# Substitutions in a nanobody directed at YaaA

The target was the S4 domain-containing protein YaaA, and the binder was a nanobody (VHH). All structures and binding outcomes described here were predicted by computation, and none was measured in an assay.

Target sequence: MKPISIHTDYITLGQFLKLADCISTGGQAKSFLQDTPITVNGEPENRRGKKLIPGDNIRVQGCGEFQIVRE

Starting design: EVQLVESGGGVVQPGGSLRLSCAASGFSIRNSIMYWYRQAAGIERELIASITTSGIGSYVDSVKGRFTISRDNSENTMYLQMNSLRAEDTGLYYCATVYDSETDDRTVWGQGTLVTVSS

A model of the two together, with the target as the first chain:
């Protein structure tokens, strides 16, 4: 499980995908989420605006498993 | 009323097969990524398979090669074909999706269907 450090109280799932290198640009987030299975803390998620906070675990099919941590 | 209902669970011997169904009502699954979870006694539910809107299935290692996820959008139903069943496959099987509408945006879970694999 790879840590993803943030310096804010949260990031959105769309911002996370670019930060985790699952997509190359933020503009790709909508199309990527449309057909990529993702879970947040074990539950299904595909909402670009979903807020992710420190301690959240994210699994992205085809990209990896991650945990949000505060720097 | 948005709902998922699983069926097809039962008792089988090791090495046996079962086919589970997940029927959706109140929305169309056509544009939804669909998921299968299972829950053994005393353990949190675990993701075991998912299927994209285009029908591409993905699986966790413990079921890969034995389970096949599929969908029939015209019947508004997802399936899980389970072959070569093992005792460790025993548990409640749930289907799930994210229901996304302009006014309601939430995860939908079925009630579960029980699969028991015993000799």
């Amino acid at each position: 499980m790879k840590p993803i450090s943030i310096h804010t109280d949260y990031i959105t799932l769309g911002q996370f995908l670019k930060l985790a290198d699952c997509i190359s640009t933020g503009g790709q987030a909508k199309s990527f989420l449309q057909d990529t299975p993702i879970t947040v803390n074990g539950e299904p998620e595909n909402r670009r605006g979903k807020k992710l906070i420190p301690g959240d675990n994210i699994r992205v099919q085809g990209c990896g498993e991650f945990q949000i941590v505060r720097e | 009323e948005v709902q998922l209902v699983e069926s097809g669970g039962g008792v089988v011997q090791p090495g046996g097969s079962l086919r589970l169904s997940c029927a959706a009502s109140g929305f169309s699954i056509r544009n939804s990524i669909m998921y299968w979870y299972r829950q053994a006694a005393g353990i949190e539910r675990e993701l075991i398979a998912s299927i994209t809107t285009s029908g591409i299935g993905s699986y966790v290692d413990s079921v890969k090669g034995r389970f096949t996820i599929s969908r029939d959008n015209s019947e508004n139903t997802m399936y899980l074909q389970m072959n070569s069943l093992r005792a460790e496959d025993t548990g409640l099987y749930y289907c799930a999706t994210v229901y996304d509408s302009e006014t309601d945006d939430r995860t939908v879970w079925g009630q579960g269907t029980l699969v028991t694999v015993s000799s």

Residues are numbered sequentially along each chain, not by an antibody scheme.

The starting design lay across two target loop prolines, Pro37 and Pro44. Binder Ile33, Ser50, Thr52 and Thr53 gathered around the target stretch from Gln34 to Pro37, where a helix ends, and binder Ser58 met target Gln61. Binder Tyr35 spanned both prolines, while binder Tyr37, Val98, Thr107 and Trp109 surrounded the second. Binder Asp105 formed a salt bridge with target Arg47.

Each trial was made from, and compared with, the best design up to that point, called the parent sequence.

## Trial 1: Y35S

The CDR1 substitution Y35S reduced predicted binding and was not kept. Binder Tyr35 had rested against target Pro37 and Pro44 and hydrogen-bonded to the backbone of target Ile38. The variant could not be placed reliably, but serine is probably too short to bridge the prolines or reach that backbone.

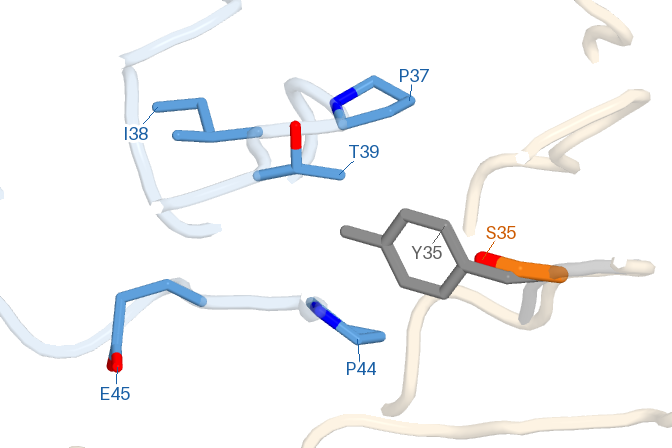
Y35S overlaid on the parent pose, with the old side chain in gray, the new one in orange, and target residues including Pro37, Ile38 and Pro44 in blue. These views use one predicted model apiece and draw its polar contacts as dashes; only those that persist from model to model count as bonds in the text.

## Trial 2: T107V

With T107V in CDR3, the modelled interaction became much stronger, and the variant became the parent sequence. Both side chains sat against target Pro44. Valine has nearly the shape of threonine, with a methyl in place of the hydroxyl, so it probably offered a better match to the nonpolar proline ring without needing more room.

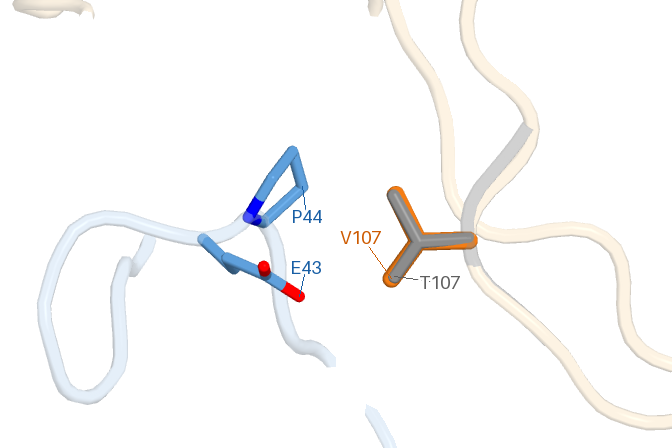
T107V beside target Glu43 and Pro44.

## Trial 3: Y35H and V107Y

Combining Y35H in CDR1 with V107Y in CDR3 greatly reduced predicted binding. Both original residues had touched target Pro44, and no dependable binding geometry emerged without them. Histidine may have fallen short of the target Ile38 backbone, or tyrosine may have crowded the space that valine filled. Their effects could not be separated.

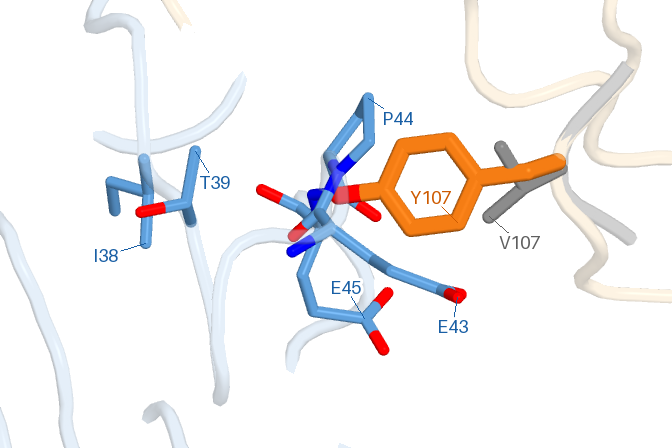
V107Y overlaid on the parent pose, near target Glu43, Pro44 and Glu45.

## Trial 4: T52W and D105K

T52W in CDR2 and D105K in CDR3 together made the modelled interaction far weaker. Binder Thr52 had fitted against target Asp35 and Pro37, and binder Asp105 had paired with target Arg47. The variant's placement was uncertain. Either the bulk of tryptophan or repulsion between lysine and the target arginine could have been responsible.

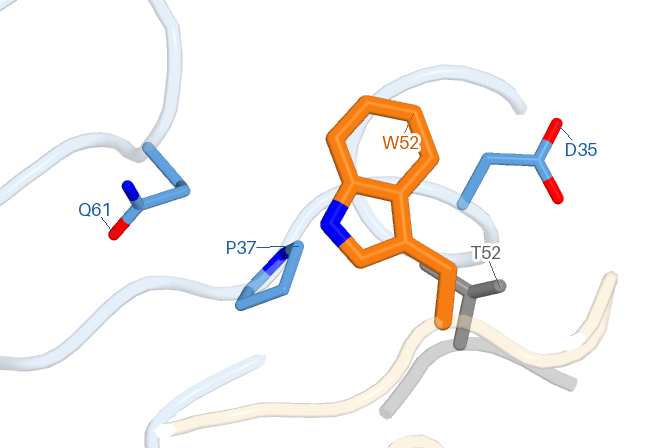
T52W with target Asp35, Pro37 and Gln61.

## Trial 5: Y35P and S58R

After Y35P in CDR1 and S58R in CDR2, predicted binding fell sharply, and the complex could not be modelled with confidence. Proline removed the aromatic ring that had spanned target Pro37 and Pro44, and may also have distorted the binder's backbone. Arginine put a long, charged side chain where a small serine had met target Gln61.

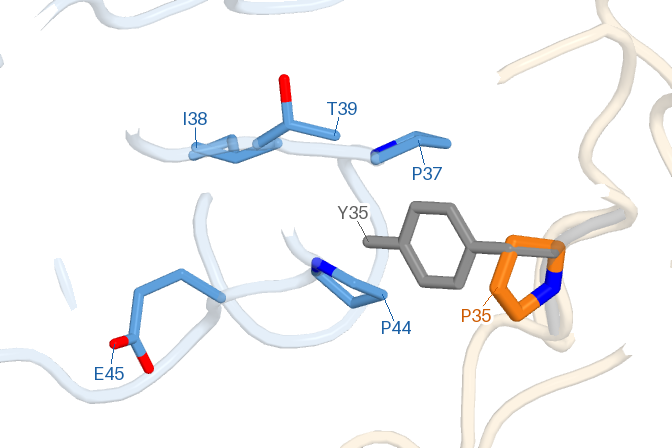
Y35P overlaid on the parent pose, with target Pro37, Ile38 and Pro44.

## Trial 6: T52L and R106Y

The pairing of T52L in CDR2 with R106Y in CDR3 weakened the modelled interaction greatly and left no trustworthy pose. Binder Arg106 had only grazed target Arg47, whereas binder Thr52 had lain against target Asp35 and Pro37. Crowding by leucine was therefore plausible, though an effect of tyrosine on CDR3 could not be excluded.

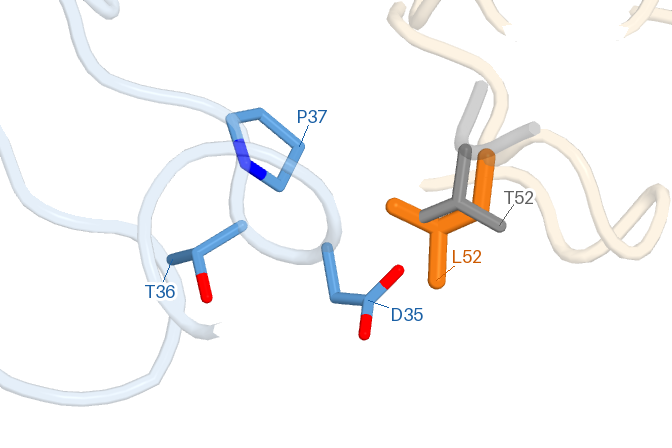
T52L alongside target Asp35, Thr36 and Pro37.

## Trial 7: T52K

On its own, T52K in CDR2 greatly reduced predicted binding. Lysine still touched target Asp35 and Pro37 but formed no salt bridge, and neighbouring binder Thr53 lost its packing against that aspartate. Together with the tryptophan and leucine variants, this suggested that binder position 52 suited a compact side chain.

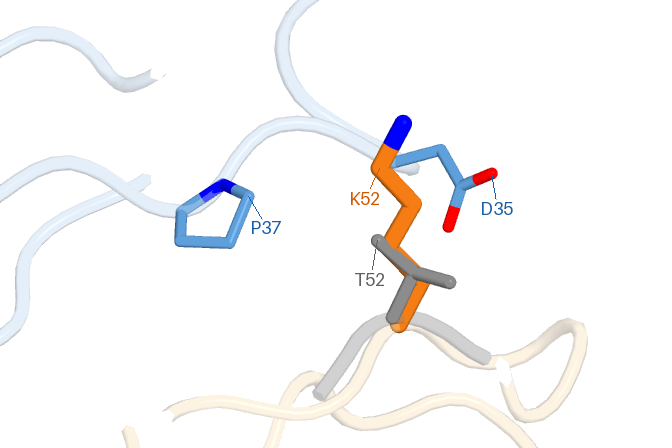
T52K next to target Asp35 and Pro37.

## Trial 8: I33F and S50R

When I33F in CDR1 was combined with S50R in CDR2, the modelled interaction became far weaker. Binder Ile33 had covered target Asp35, Thr36 and Pro37, with binder Ser50 against the same proline. No reliable arrangement was found for the variant. Both replacements were larger, and either may have overfilled this patch.

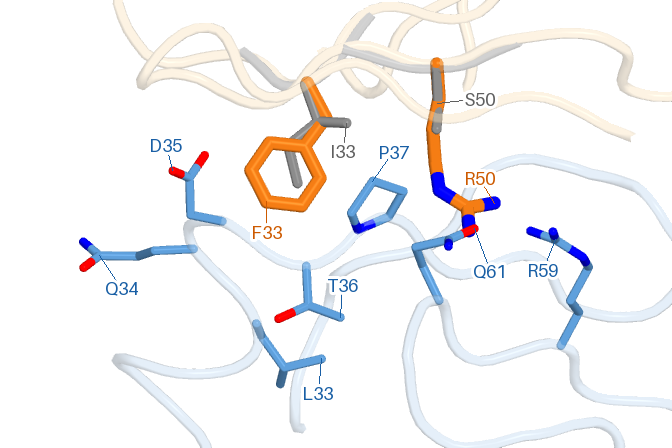
I33F and S50R overlaid on the parent pose, with target Leu33 through Pro37, Arg59 and Gln61.

## Trial 9: S32K and S54K

S32K in CDR1 and S54K in CDR2 improved predicted binding, and both entered the parent sequence. Before and after, binder position 32 had no persistent target contact and position 54 only brushed target Asp35, so the contacts did not explain the gain. Longer-range attraction to acidic target residues was possible, but neither lysine could be credited individually.

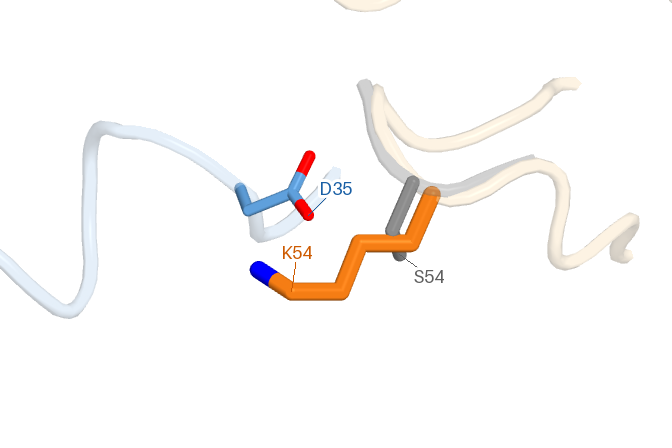
S54K near target Asp35.

## Trial 10: S50I and A96I

With S50I in CDR2 and A96I in CDR3, predicted binding was much reduced. Binder Ser50 had contacted target Pro37, and binder Ala96 had lain just within reach of target Pro44. The variant had no well-defined pose. Although isoleucine is nonpolar like the proline rings, one or both sites may have lacked room for it.

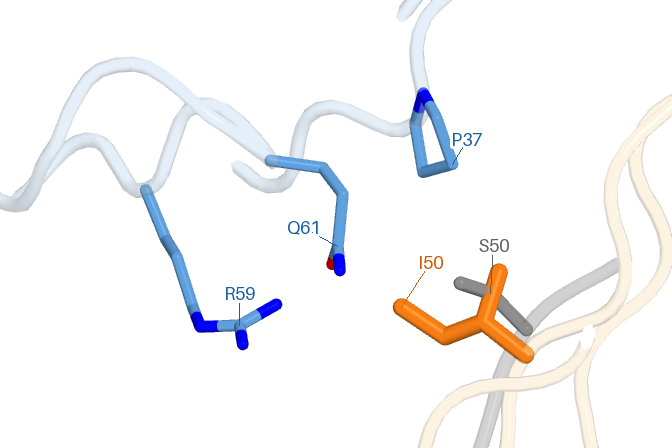
S50I with target Pro37, Arg59 and Gln61.

## Trial 11: I33H and D105E

I33H in CDR1, together with D105E in CDR3, weakened the modelled interaction. Histidine kept the isoleucine's contacts and added hydrogen bonds to the backbone of target Leu33 and Gln34. Binder Tyr35 gained contact with target Ile38 and Thr39, and binder Ser50 hydrogen-bonded to target Gln61.

However, binder Thr52 came away from target Asp35 and Pro37, and binder Thr53 lost its backbone hydrogen bond to that aspartate. Binder Glu105 touched target Arg47 without the former salt bridge. These losses apparently outweighed the gains.

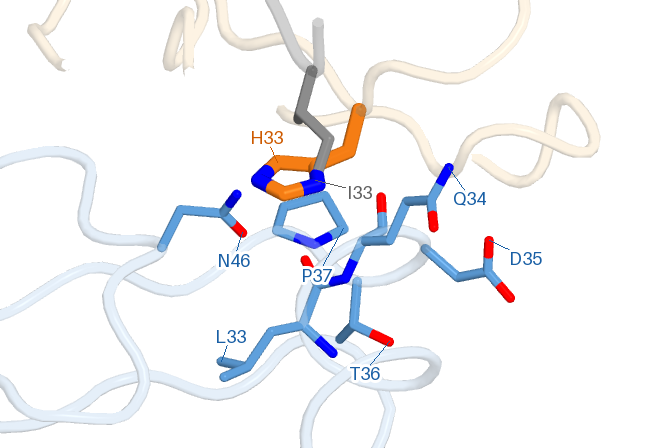
I33H with target Leu33 through Pro37 and Asn46.

## Trial 12: K54H

The CDR2 substitution K54H left predicted binding essentially unchanged, and the parent sequence kept its lysine. Histidine hydrogen-bonded to target Asp35, which lysine had only skimmed. A bond at the edge of an interface competes with water, which may be why it brought no clear benefit.

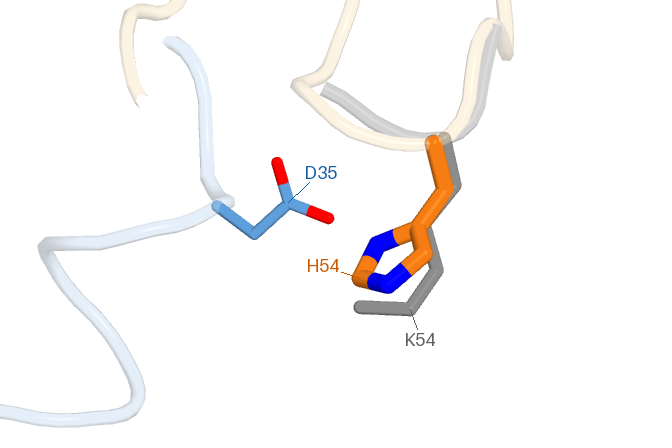
K54H beside target Asp35.

## Trial 13: V98G

V98G in CDR3 strengthened the modelled interaction and was carried into the parent sequence. Valine had lain against target Pro44, Glu45 and Asn46, whereas glycine made little contact. Neighbouring binder Tyr99 now met target Glu45, hydrogen-bonded through its backbone to target Asn46, and also hydrogen-bonded to target Arg47. The salt bridge from binder Asp105 was lost. Glycine's small size or flexibility probably let the loop settle with the tyrosine engaged.

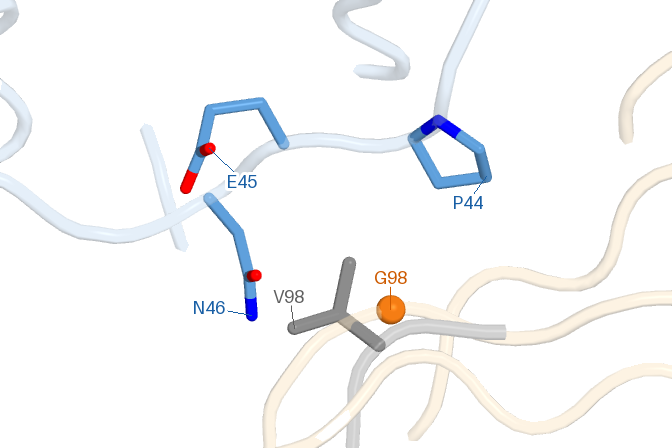
V98G with target Pro44, Glu45 and Asn46.

## Trial 14: T53K

With T53K in CDR2, predicted binding was reduced. Lysine kept the backbone hydrogen bond to target Asp35 but lost the one made by the threonine hydroxyl. It gained a bond to the backbone of target Gln34, and binder Glu102 reached target Arg47 and Arg48. These additions did not compensate, suggesting that the short hydroxyl-to-carboxylate bond was valuable.

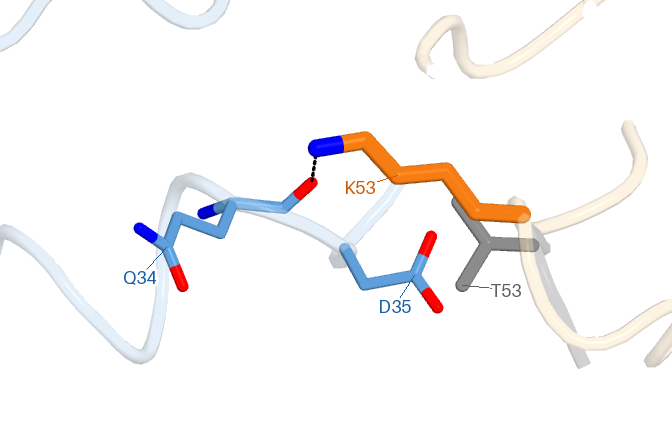
T53K next to target Gln34 and Asp35.

## Trial 15: K54R

K54R in CDR2 made the modelled interaction much weaker. Arginine, like lysine, made only marginal contact with target Asp35, so the contacts offered no explanation. Since histidine had been tolerated and arginine preserved the charge, positive charge alone could not account for the preferences at this position.

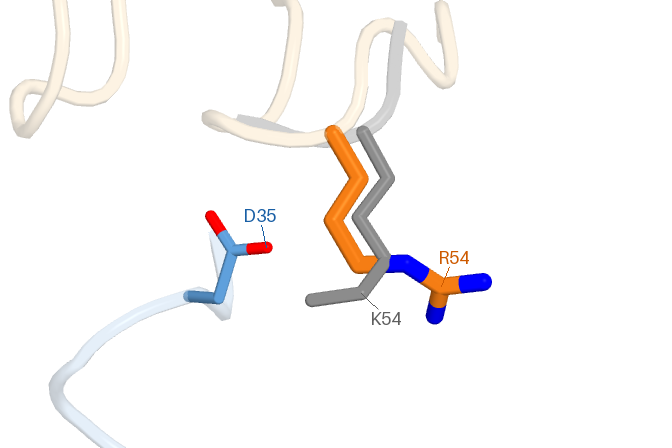
K54R near target Asp35.

## Trial 16: T53S and G98T

Together, T53S in CDR2 and G98T in CDR3 greatly reduced predicted binding. Serine kept both hydrogen bonds to target Asp35 but lost the threonine's packing. Binder Thr98 touched target Pro44 and hydrogen-bonded to target Asn46, and binder Asp105 regained its salt bridge. Binder Tyr99, however, lost its packing against target Glu45 and its bonds to target Asn46 and Arg47. This resembled the earlier valine arrangement, although the serine may have shared responsibility.

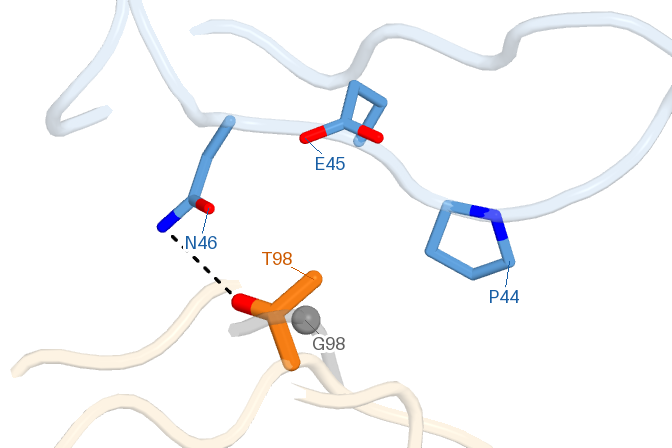
G98T with target Pro44, Glu45 and Asn46.

## The best design and what the target wants

The best design came from trial 13 and carried S32K, S54K, V98G and T107V. Its predicted binding was much improved over the start, and its interface was modelled with confidence.

Final sequence: EVQLVESGGGVVQPGGSLRLSCAASGFSIRNKIMYWYRQAAGIERELIASITTKGIGSYVDSVKGRFTISRDNSENTMYLQMNSLRAEDTGLYYCATGYDSETDDRVVWGQGTLVTVSS

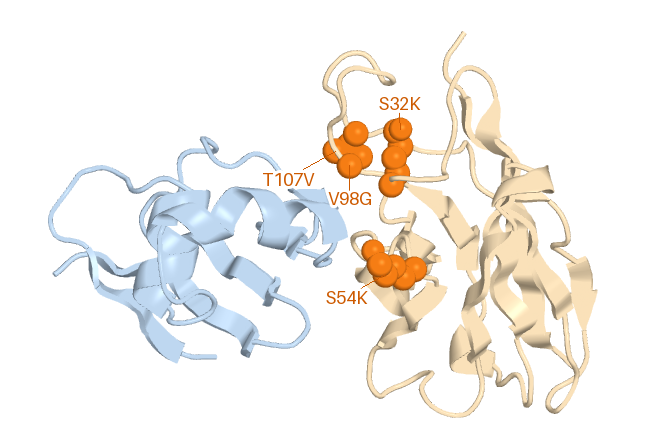
The whole final complex, with the target in pale blue, the binder in pale orange, and side chains that differ from the start as orange spheres.

The predictions favored a close fit around target Pro37 and Pro44, with binder Tyr35 bridging both and a compact, nonpolar valine at binder position 107. Binder framework residues Tyr37 and Trp109 also flanked target Pro44, and binder Leu47 met target Arg59, though none of these was varied.

Around target Asp35 and Pro37, the favored binder residues were aliphatic Ile33, small Ser50 and Thr52, and Thr53, which supplied both a hydroxyl and packing. Glycine was preferred at binder position 98, apparently because it let Tyr99 engage target Glu45 through Arg47. Lysines at binder positions 32 and 54 helped as a pair, and position 54 accepted histidine but not arginine.

The predictions argued against replacing binder Tyr35 or lengthening the side chains at positions 52 and 53. Extra bulk at binder positions 33, 50, 96 and 107 also looked unfavorable, although that evidence came only from paired substitutions. New hydrogen bonds did not improve predicted binding when they came at the cost of the binder's hold on target Asp35.